Antibody changes at a loop of a DUF3861 protein

The antibody fragment studied here covers a long loop, and the strand at each end of it, on a DUF3861 domain-containing protein from Gammaproteobacteria. This surface offers several acidic side chains, a histidine, a lysine and a scattering of prolines.

Target sequence: MPGYRYRIQVEPLSDRHGAPIDKPTLVFETENHDEILKIVEYLQNREDIDFGKDKTAAFAVGLKLFSETMMEHRKHPLFAPLRDAFKEFMINLKKGAPAKDKAKPADE

Starting heavy-chain and light-chain variable domains: VH: QITLKESGPTLVKPTQTLTLTCTVSGFSVTRLNVHWIRQPPGKALEWLGVIRSLGTTNYNAAFMSRLTITKDNSKNQVVLTMNNMDPVDTATYYCARFHPDFQGFAYWGQGTLVTVSS VL: DIQMTQSPSSLSASVGDRVTITCKASQDIRDYLAWYQQKPGKAPKLLIYDATNLATGVPDRFSGSGYGTDFTFTISSLQPEDIATYFCQQRGSEQLTFGQGTKLEIK

Co-folded model of the target and the binder:
Amino acid sequence: MPGYRYRIQVEPLSDRHGAPIDKPTLVFETENHDEILKIVEYLQNREDIDFGKDKTAAFAVGLKLFSETMMEHRKHPLFAPLRDAFKEFMINLKKGAPAKDKAKPADE
Amino acid sequence: QITLKESGPTLVKPTQTLTLTCTVSGFSVTRLNVHWIRQPPGKALEWLGVIRSLGTTNYNAAFMSRLTITKDNSKNQVVLTMNNMDPVDTATYYCARFHPDFQGFAYWGQGTLVTVSS
Amino acid sequence: DIQMTQSPSSLSASVGDRVTITCKASQDIRDYLAWYQQKPGKAPKLLIYDATNLATGVPDRFSGSGYGTDFTFTISSLQPEDIATYFCQQRGSEQLTFGQGTKLEIK
Repeated sequence: MPGYRYRIQVEPLSDRHGAPIDKPTLVFETENHDEILKIVEYLQNREDIDFGKDKTAAFAVGLKLFSETMMEHRKHPLFAPLRDAFKEFMINLKKGAPAKDKAKPADE
Repeated sequence: QITLKESGPTLVKPTQTLTLTCTVSGFSVTRLNVHWIRQPPGKALEWLGVIRSLGTTNYNAAFMSRLTITKDNSKNQVVLTMNNMDPVDTATYYCARFHPDFQGFAYWGQGTLVTVSS
Repeated sequence: DIQMTQSPSSLSASVGDRVTITCKASQDIRDYLAWYQQKPGKAPKLLIYDATNLATGVPDRFSGSGYGTDFTFTISSLQPEDIATYFCQQRGSEQLTFGQGTKLEIK
């Protein structure tokens, strides 16, 4: 089954000292088995996740892009030390969900 | 080869609106930012503003009430609009781009002199 | 806004002389400073970026130094083709500003 397709754009704005950066915008396309925008909205609406609107969006997008690569390359040795910790992290993330919404949280 | 070229009227009457177009080649305005900079005769350069690759803008605070920068991605063009022109706005107008590695204005158009007089 | 105060406003020097121009920023801009050369009727040319680095193709008689608020541009041995106006530009904030320029003439 084809997944959901996205175009990701990373536009440089400033460096760590607030100076403007004028470098090419990174553009790439990716596929995800989850509907990422729904996950962003879901996590933004959780009261136990109080990172702020933009940081929660960044967390959700980063999590889904990272986990999709890890799922596609399960045997890659890079992920070996992370597997158990990531599984435990995902369990903890899902535990915070309200009971009626537990079926919605992203798998992985 | 990277080029930028300004076009538009060279004479504007006070109170009128100036519209200048920057036509760009050798890079895409969807990937890199374009700036507008002007120079009154015999005076310092003044940065007017920037339009970013995704379409957001940042303007010089002194001009932001009458300044708009827009772009047409399909034509690779950037448009400066400045309302309520005054004789003190007489200047050579440039569009320019930073060098992505140097982060300085390495690429400039040839400039166009706009005279504001009645 | 960050004001750039440049000195001198003009200067006259002989071929072979060492020429020094300064810019002072009204607040700390680290090394986020560029130097430009502008000849009459032409667009500016980038010479120095990030206070000290030569842009590609710029002769090594041109140099820059400084950090924070005080910056110096130097021509080690003035050549006839260096007649121009020189100016600095800061990018320490999103409100970019230029120095007023130094007009350099040959005696």

Residues are numbered sequentially along each chain. Each step alters the working design, meaning the best variant so far. All structures and binding effects are computed, and experiments would be needed to confirm them.

1. What does heavy-chain P100W, in CDR-H3, do to binding? Result: The change is predicted to be neutral. Proline's backbone hydrogen bond to target K23 gives way to tryptophan packing against target P24. Heavy-chain D101 gains a salt bridge with target K23, while heavy-chain N33 loses its backbone hydrogen bond to target D22. These gains and losses may cancel. The start remains the working design.

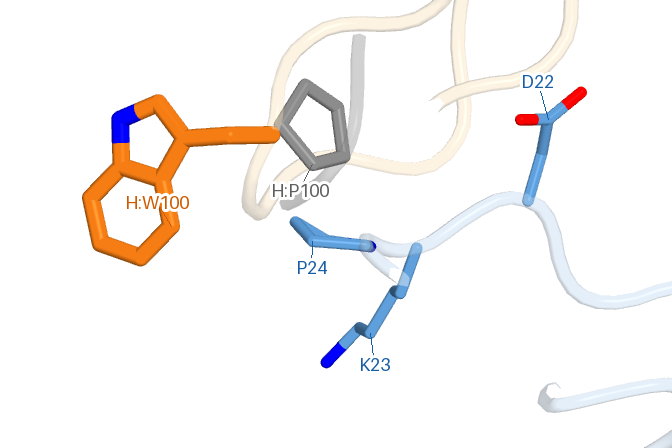
Heavy-chain P100W, with the old side chain in gray, the new one in orange, and target D22, K23 and P24 in blue. Dashes in these pictures mark polar contacts in a single prediction; the description keeps to bonds found in a majority of the models.

2. How do heavy-chain L54Y and light-chain Y32F and R91K fare together? Result: Computed binding goes down sharply. Beforehand, heavy-chain L54 rests against target Q9 and E11, light-chain Y32 hydrogen-bonds to target D15, and light-chain R91 bonds to the backbone of target P20. Phenylalanine lacks tyrosine's hydroxyl, and a ring at position 54 may be too bulky. However, the variant cannot be placed reliably on the target, so the cause is uncertain. None of the changes is kept.

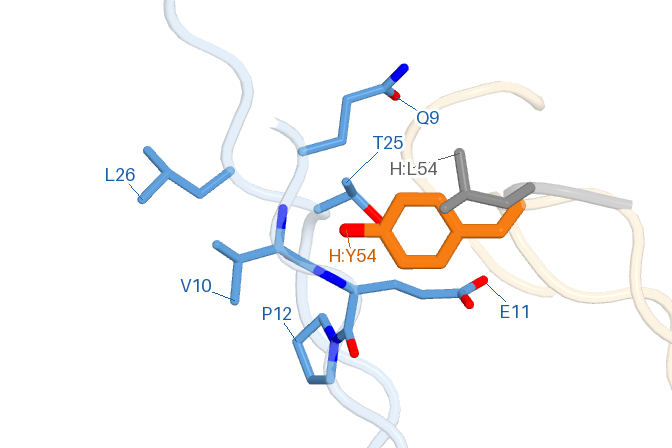
Heavy-chain L54Y, laid onto the earlier design's pose, near target Q9, E11 and T25.

3. What follows from heavy-chain R52W, in CDR-H2? Result: The variant is predicted to bind far more weakly. Arginine lies against target E11, where a flexible, positive side chain suits the acid. Tryptophan is rigid and uncharged, which plausibly explains the loss, although its own contacts cannot be modelled with confidence. Arginine stays.

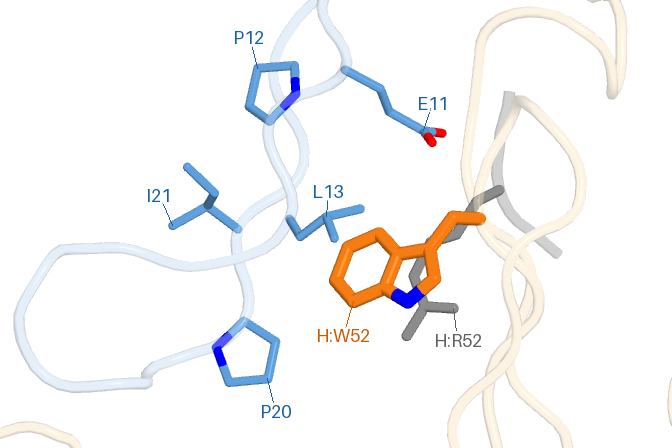
Heavy-chain R52W with target E11, P12, L13, P20 and I21.

4. How does heavy-chain R52H compare with the working design? Result: It is predicted to be deleterious. Again there is no dependable model of the complex. Histidine is shorter than arginine and mostly uncharged, so lost reach or charge near target E11 seems a better explanation of both steps than bulk alone. The change is dropped.

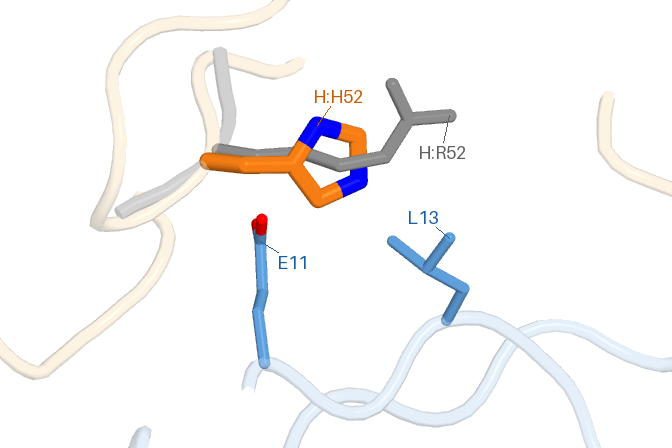
Heavy-chain R52H beside target E11 and L13.

5. What happens with heavy-chain V29L and G104A? Result: Computed binding goes up. Neither position, in CDR-H1 and CDR-H3 respectively, holds a lasting contact with the target before or after. Heavy-chain N33 even loses its backbone hydrogen bond to target D22, and heavy-chain S53 and L54 each lose a bond to target E11. The contacts do not explain the gain, though the slightly larger side chains might steady their loops. Both changes enter the working design.

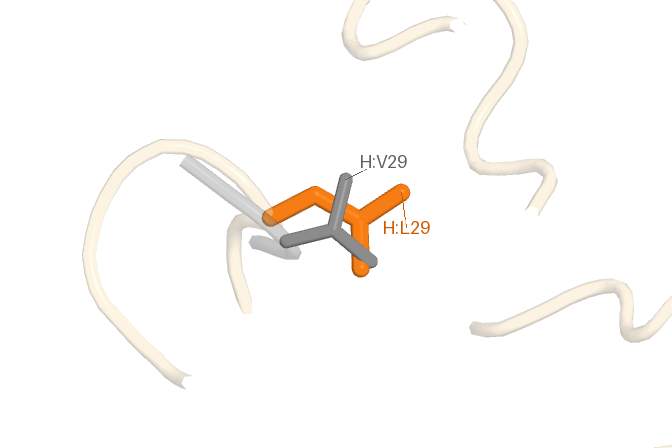
Heavy-chain V29L, with no target residue near enough to be drawn.

6. What is the effect of heavy-chain N33H with P100Y? Result: This variant is predicted to bind more weakly. Asparagine hydrogen-bonds to target D22, whereas histidine only leans against D22 and E11. Tyrosine lies along target K23 and P24 but lacks proline's backbone bond to K23. Heavy-chain S53 and L54 regain bonds to target E11, apparently without making up the difference. Either change could be responsible, and both are set aside.

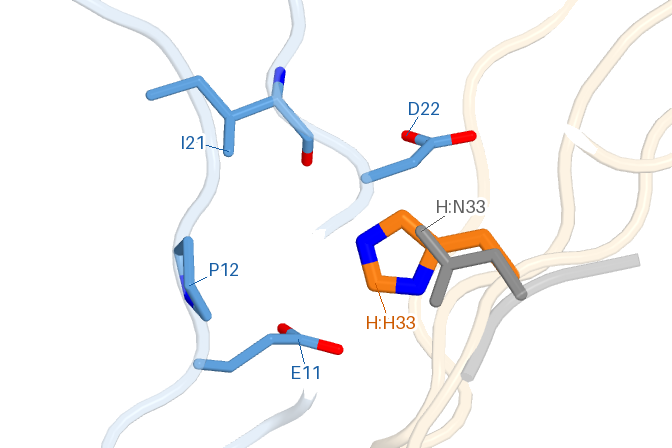
Heavy-chain N33H among target E11, P12, I21 and D22.

7. Where does pairing heavy-chain R52Y with P100E lead? Result: Computed binding goes down. Arginine packs against target E11 and L13, while tyrosine only grazes E11. Glutamate keeps the backbone bond to target K23 and touches P24. The earlier results at position 52 make the loss of arginine the likelier cause, though this step does not isolate it. The working design stands.

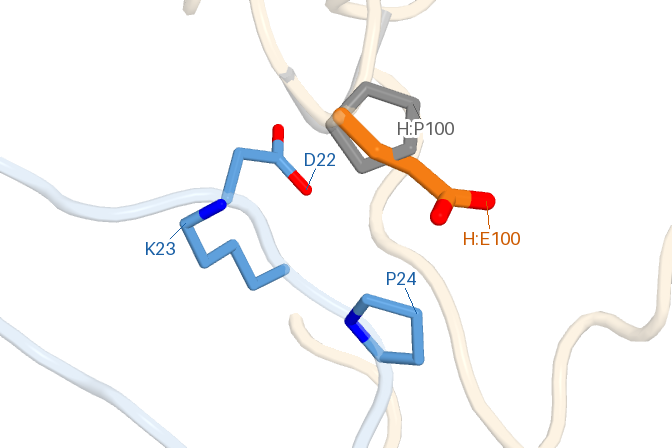
Heavy-chain P100E next to target D22, K23 and P24.

8. What comes of heavy-chain D101E and Q103V with light-chain Y32L? Result: The combination is predicted to be deleterious. Heavy-chain Q103 hydrogen-bonds to the backbone of target D22, but valine's side chain cannot, and it rests on target I21. Light-chain Y32L likewise gives up a bond to target D15. Heavy-chain position 101 hardly reaches target K23 with either acid. Light-chain R30 trades its bond to target H17 for a salt bridge with D15, and light-chain R91 gains a bond to the backbone of target P20. Losing two polar side chains probably outweighs these gains. Nothing is carried forward.

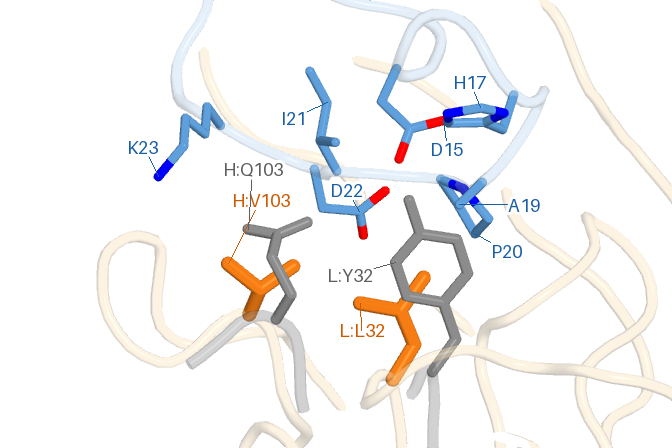
Heavy-chain Q103V and light-chain Y32L along the target loop, including D15, A19, I21 and D22.

9. How does binding respond to heavy-chain F98I, in CDR-H3? Result: The variant is predicted to bind more tightly. Both side chains pack against target D22, so the contacts show no clear reason. The smaller, branched isoleucine may fit more comfortably beside an aspartate that heavy-chain N33, H35 and Q103 also engage. F98I joins the working design.

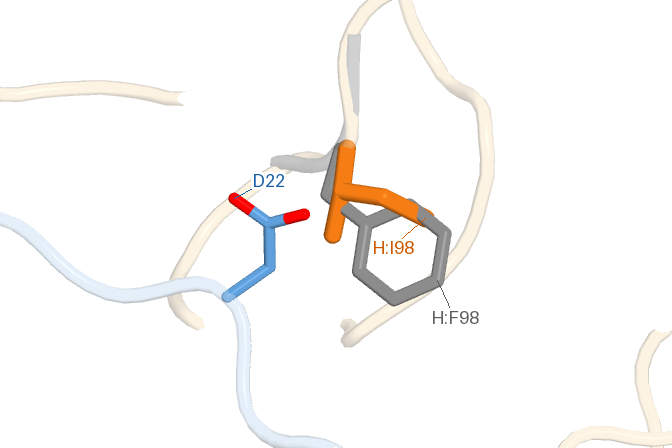
Heavy-chain F98I beside target D22.

10. What do heavy-chain T56E and N58I do alongside light-chain Q95P? Result: Together they are predicted to be beneficial. Threonine only brushes target E11, and its replacement makes no persistent contact. The other two positions have none before or after. An indirect effect on the shape of CDR-H2 or CDR-L3 is possible, but no single change can take the credit. All three are carried forward.

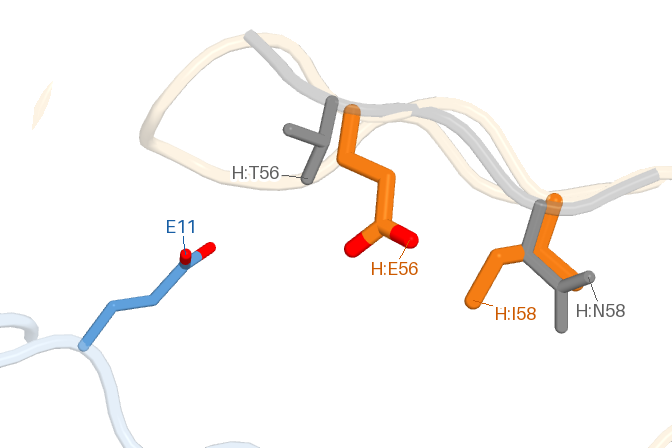
Heavy-chain T56E and N58I with target E11.

11. What happens when heavy-chain L54I accompanies light-chain R30E and G92A? Result: Computed binding goes down. The direct contacts look much the same: isoleucine still meets target E11, glutamate keeps arginine's hydrogen bond to target H17, and alanine, like glycine, skims target G18, A19 and P20. However, heavy-chain E56 now sits close to target E11, and R30E adds negative charge near an acidic loop. Repulsion is therefore a reasonable guess. The changes are dropped.

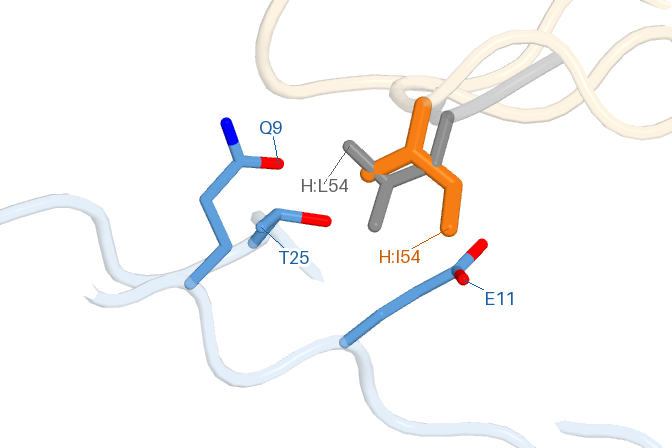
Heavy-chain L54I near target Q9, E11 and T25.

12. What does light-chain R91K, in CDR-L3, do alone? Result: Computed binding stays about level. In the working design, arginine makes only glancing contact with target D15, A19 and P20. Lysine hydrogen-bonds to the backbone of P20, and heavy-chain P100 gains a backbone bond to target K23, without evident benefit. This hints that the other changes drove the loss in step 2, although the surrounding design differs. Arginine is retained.

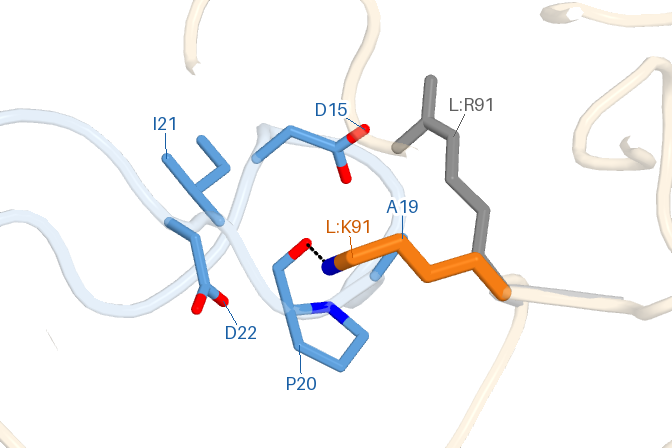
Light-chain R91K with target D15, A19, P20, I21 and D22.

13. How do light-chain Y32N and E94I fare? Result: The pair is predicted to be deleterious. Tyrosine bonds to target D15 and covers A19, whereas asparagine, polar but probably too short, scarcely reaches A19. Position 94 rests on target P20 either way. As in step 8, light-chain R30 swaps its bond to target H17 for a salt bridge with D15, which seems not to replace the tyrosine. Neither change is kept.

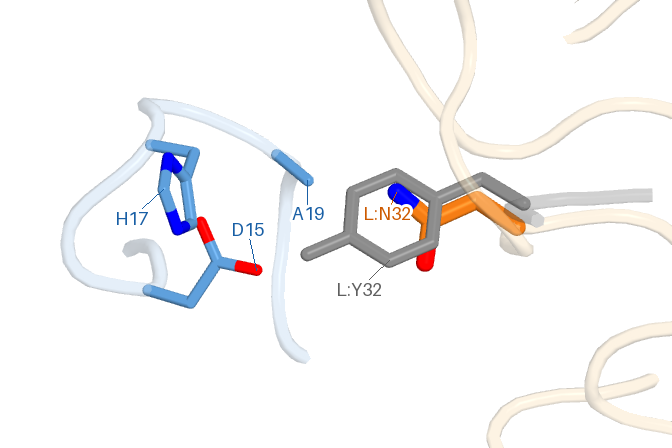
Light-chain Y32N near target D15, H17 and A19.

14. What is the effect of heavy-chain L32Y, in CDR-H1? Result: The variant is predicted to bind about as tightly as before. Leucine lies against target K23 and P24, and tyrosine keeps the contact with P24. Either an aliphatic or an aromatic surface appears adequate against this proline. Leucine stays.

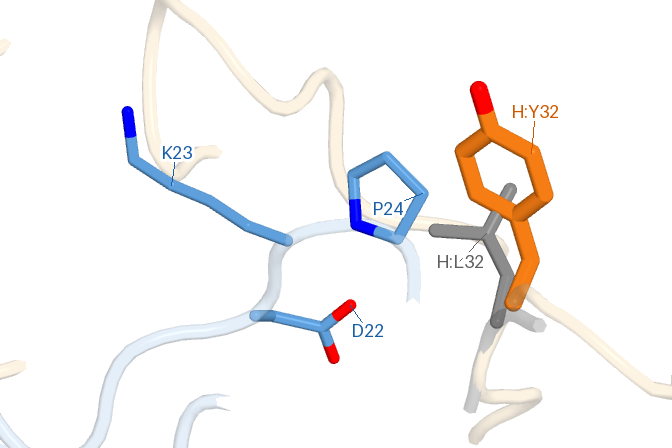
Heavy-chain L32Y beside target D22, K23 and P24.

15. What follows from heavy-chain L54H with light-chain E94F? Result: Computed binding goes down steeply. Histidine exchanges leucine's packing on target E11 for hydrogen bonds to Q9 and E11, while phenylalanine, like glutamate, sits against target P20. Heavy-chain R52 loses its bond to the backbone of target P12. A ring at position 54 also features in the large loss of step 2 and may disturb CDR-H2, but neither step isolates it. Both changes are discarded.

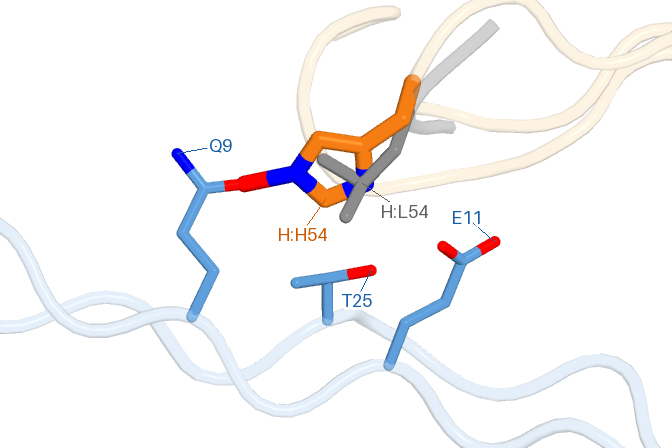
Heavy-chain L54H with target Q9, E11 and T25.

The best design overall is the working design from step 10, which is predicted to bind far more tightly than the start and has a confidently modelled interface. It carries heavy-chain V29L, T56E, N58I, F98I and G104A, and light-chain Q95P.

Final sequences: VH: QITLKESGPTLVKPTQTLTLTCTVSGFSLTRLNVHWIRQPPGKALEWLGVIRSLGETIYNAAFMSRLTITKDNSKNQVVLTMNNMDPVDTATYYCARIHPDFQAFAYWGQGTLVTVSS VL: DIQMTQSPSSLSASVGDRVTITCKASQDIRDYLAWYQQKPGKAPKLLIYDATNLATGVPDRFSGSGYGTDFTFTISSLQPEDIATYFCQQRGSEPLTFGQGTKLEIK

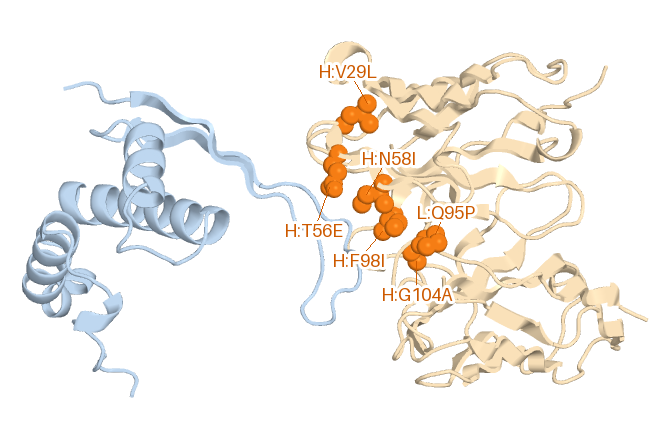
The whole final complex, with the target pale blue, the binder pale orange and side chains that differ from the start as orange spheres.

Against this target, the predictions favor polar partners for the loop's acids. Target D22 takes hydrogen bonds from heavy-chain N33, H35 and Q103, with isoleucine preferred over phenylalanine beside it at heavy-chain position 98. Target E11 pairs with heavy-chain S53 and with the long, positive R52, which also reaches target P12 and L13. Target D15 is served by the hydroxyl of light-chain Y32, while light-chain R30 holds target H17. Heavy-chain R31 adds bonds to the backbone of target T25.

There is some predicted latitude: the heavy chain tolerates L32Y or P100W against target P24, and the light chain accepts R91K. Changes without direct contact can also help, and extra hydrogen bonds do not guarantee a gain. The clearest thing to avoid is replacing heavy-chain R52 with a ring. Less certainly, because these changes come only in combinations, the predictions disfavor rings at heavy-chain position 54, an acid at light-chain position 30, and losing the hydrogen bonds of heavy-chain N33 and Q103 or light-chain Y32.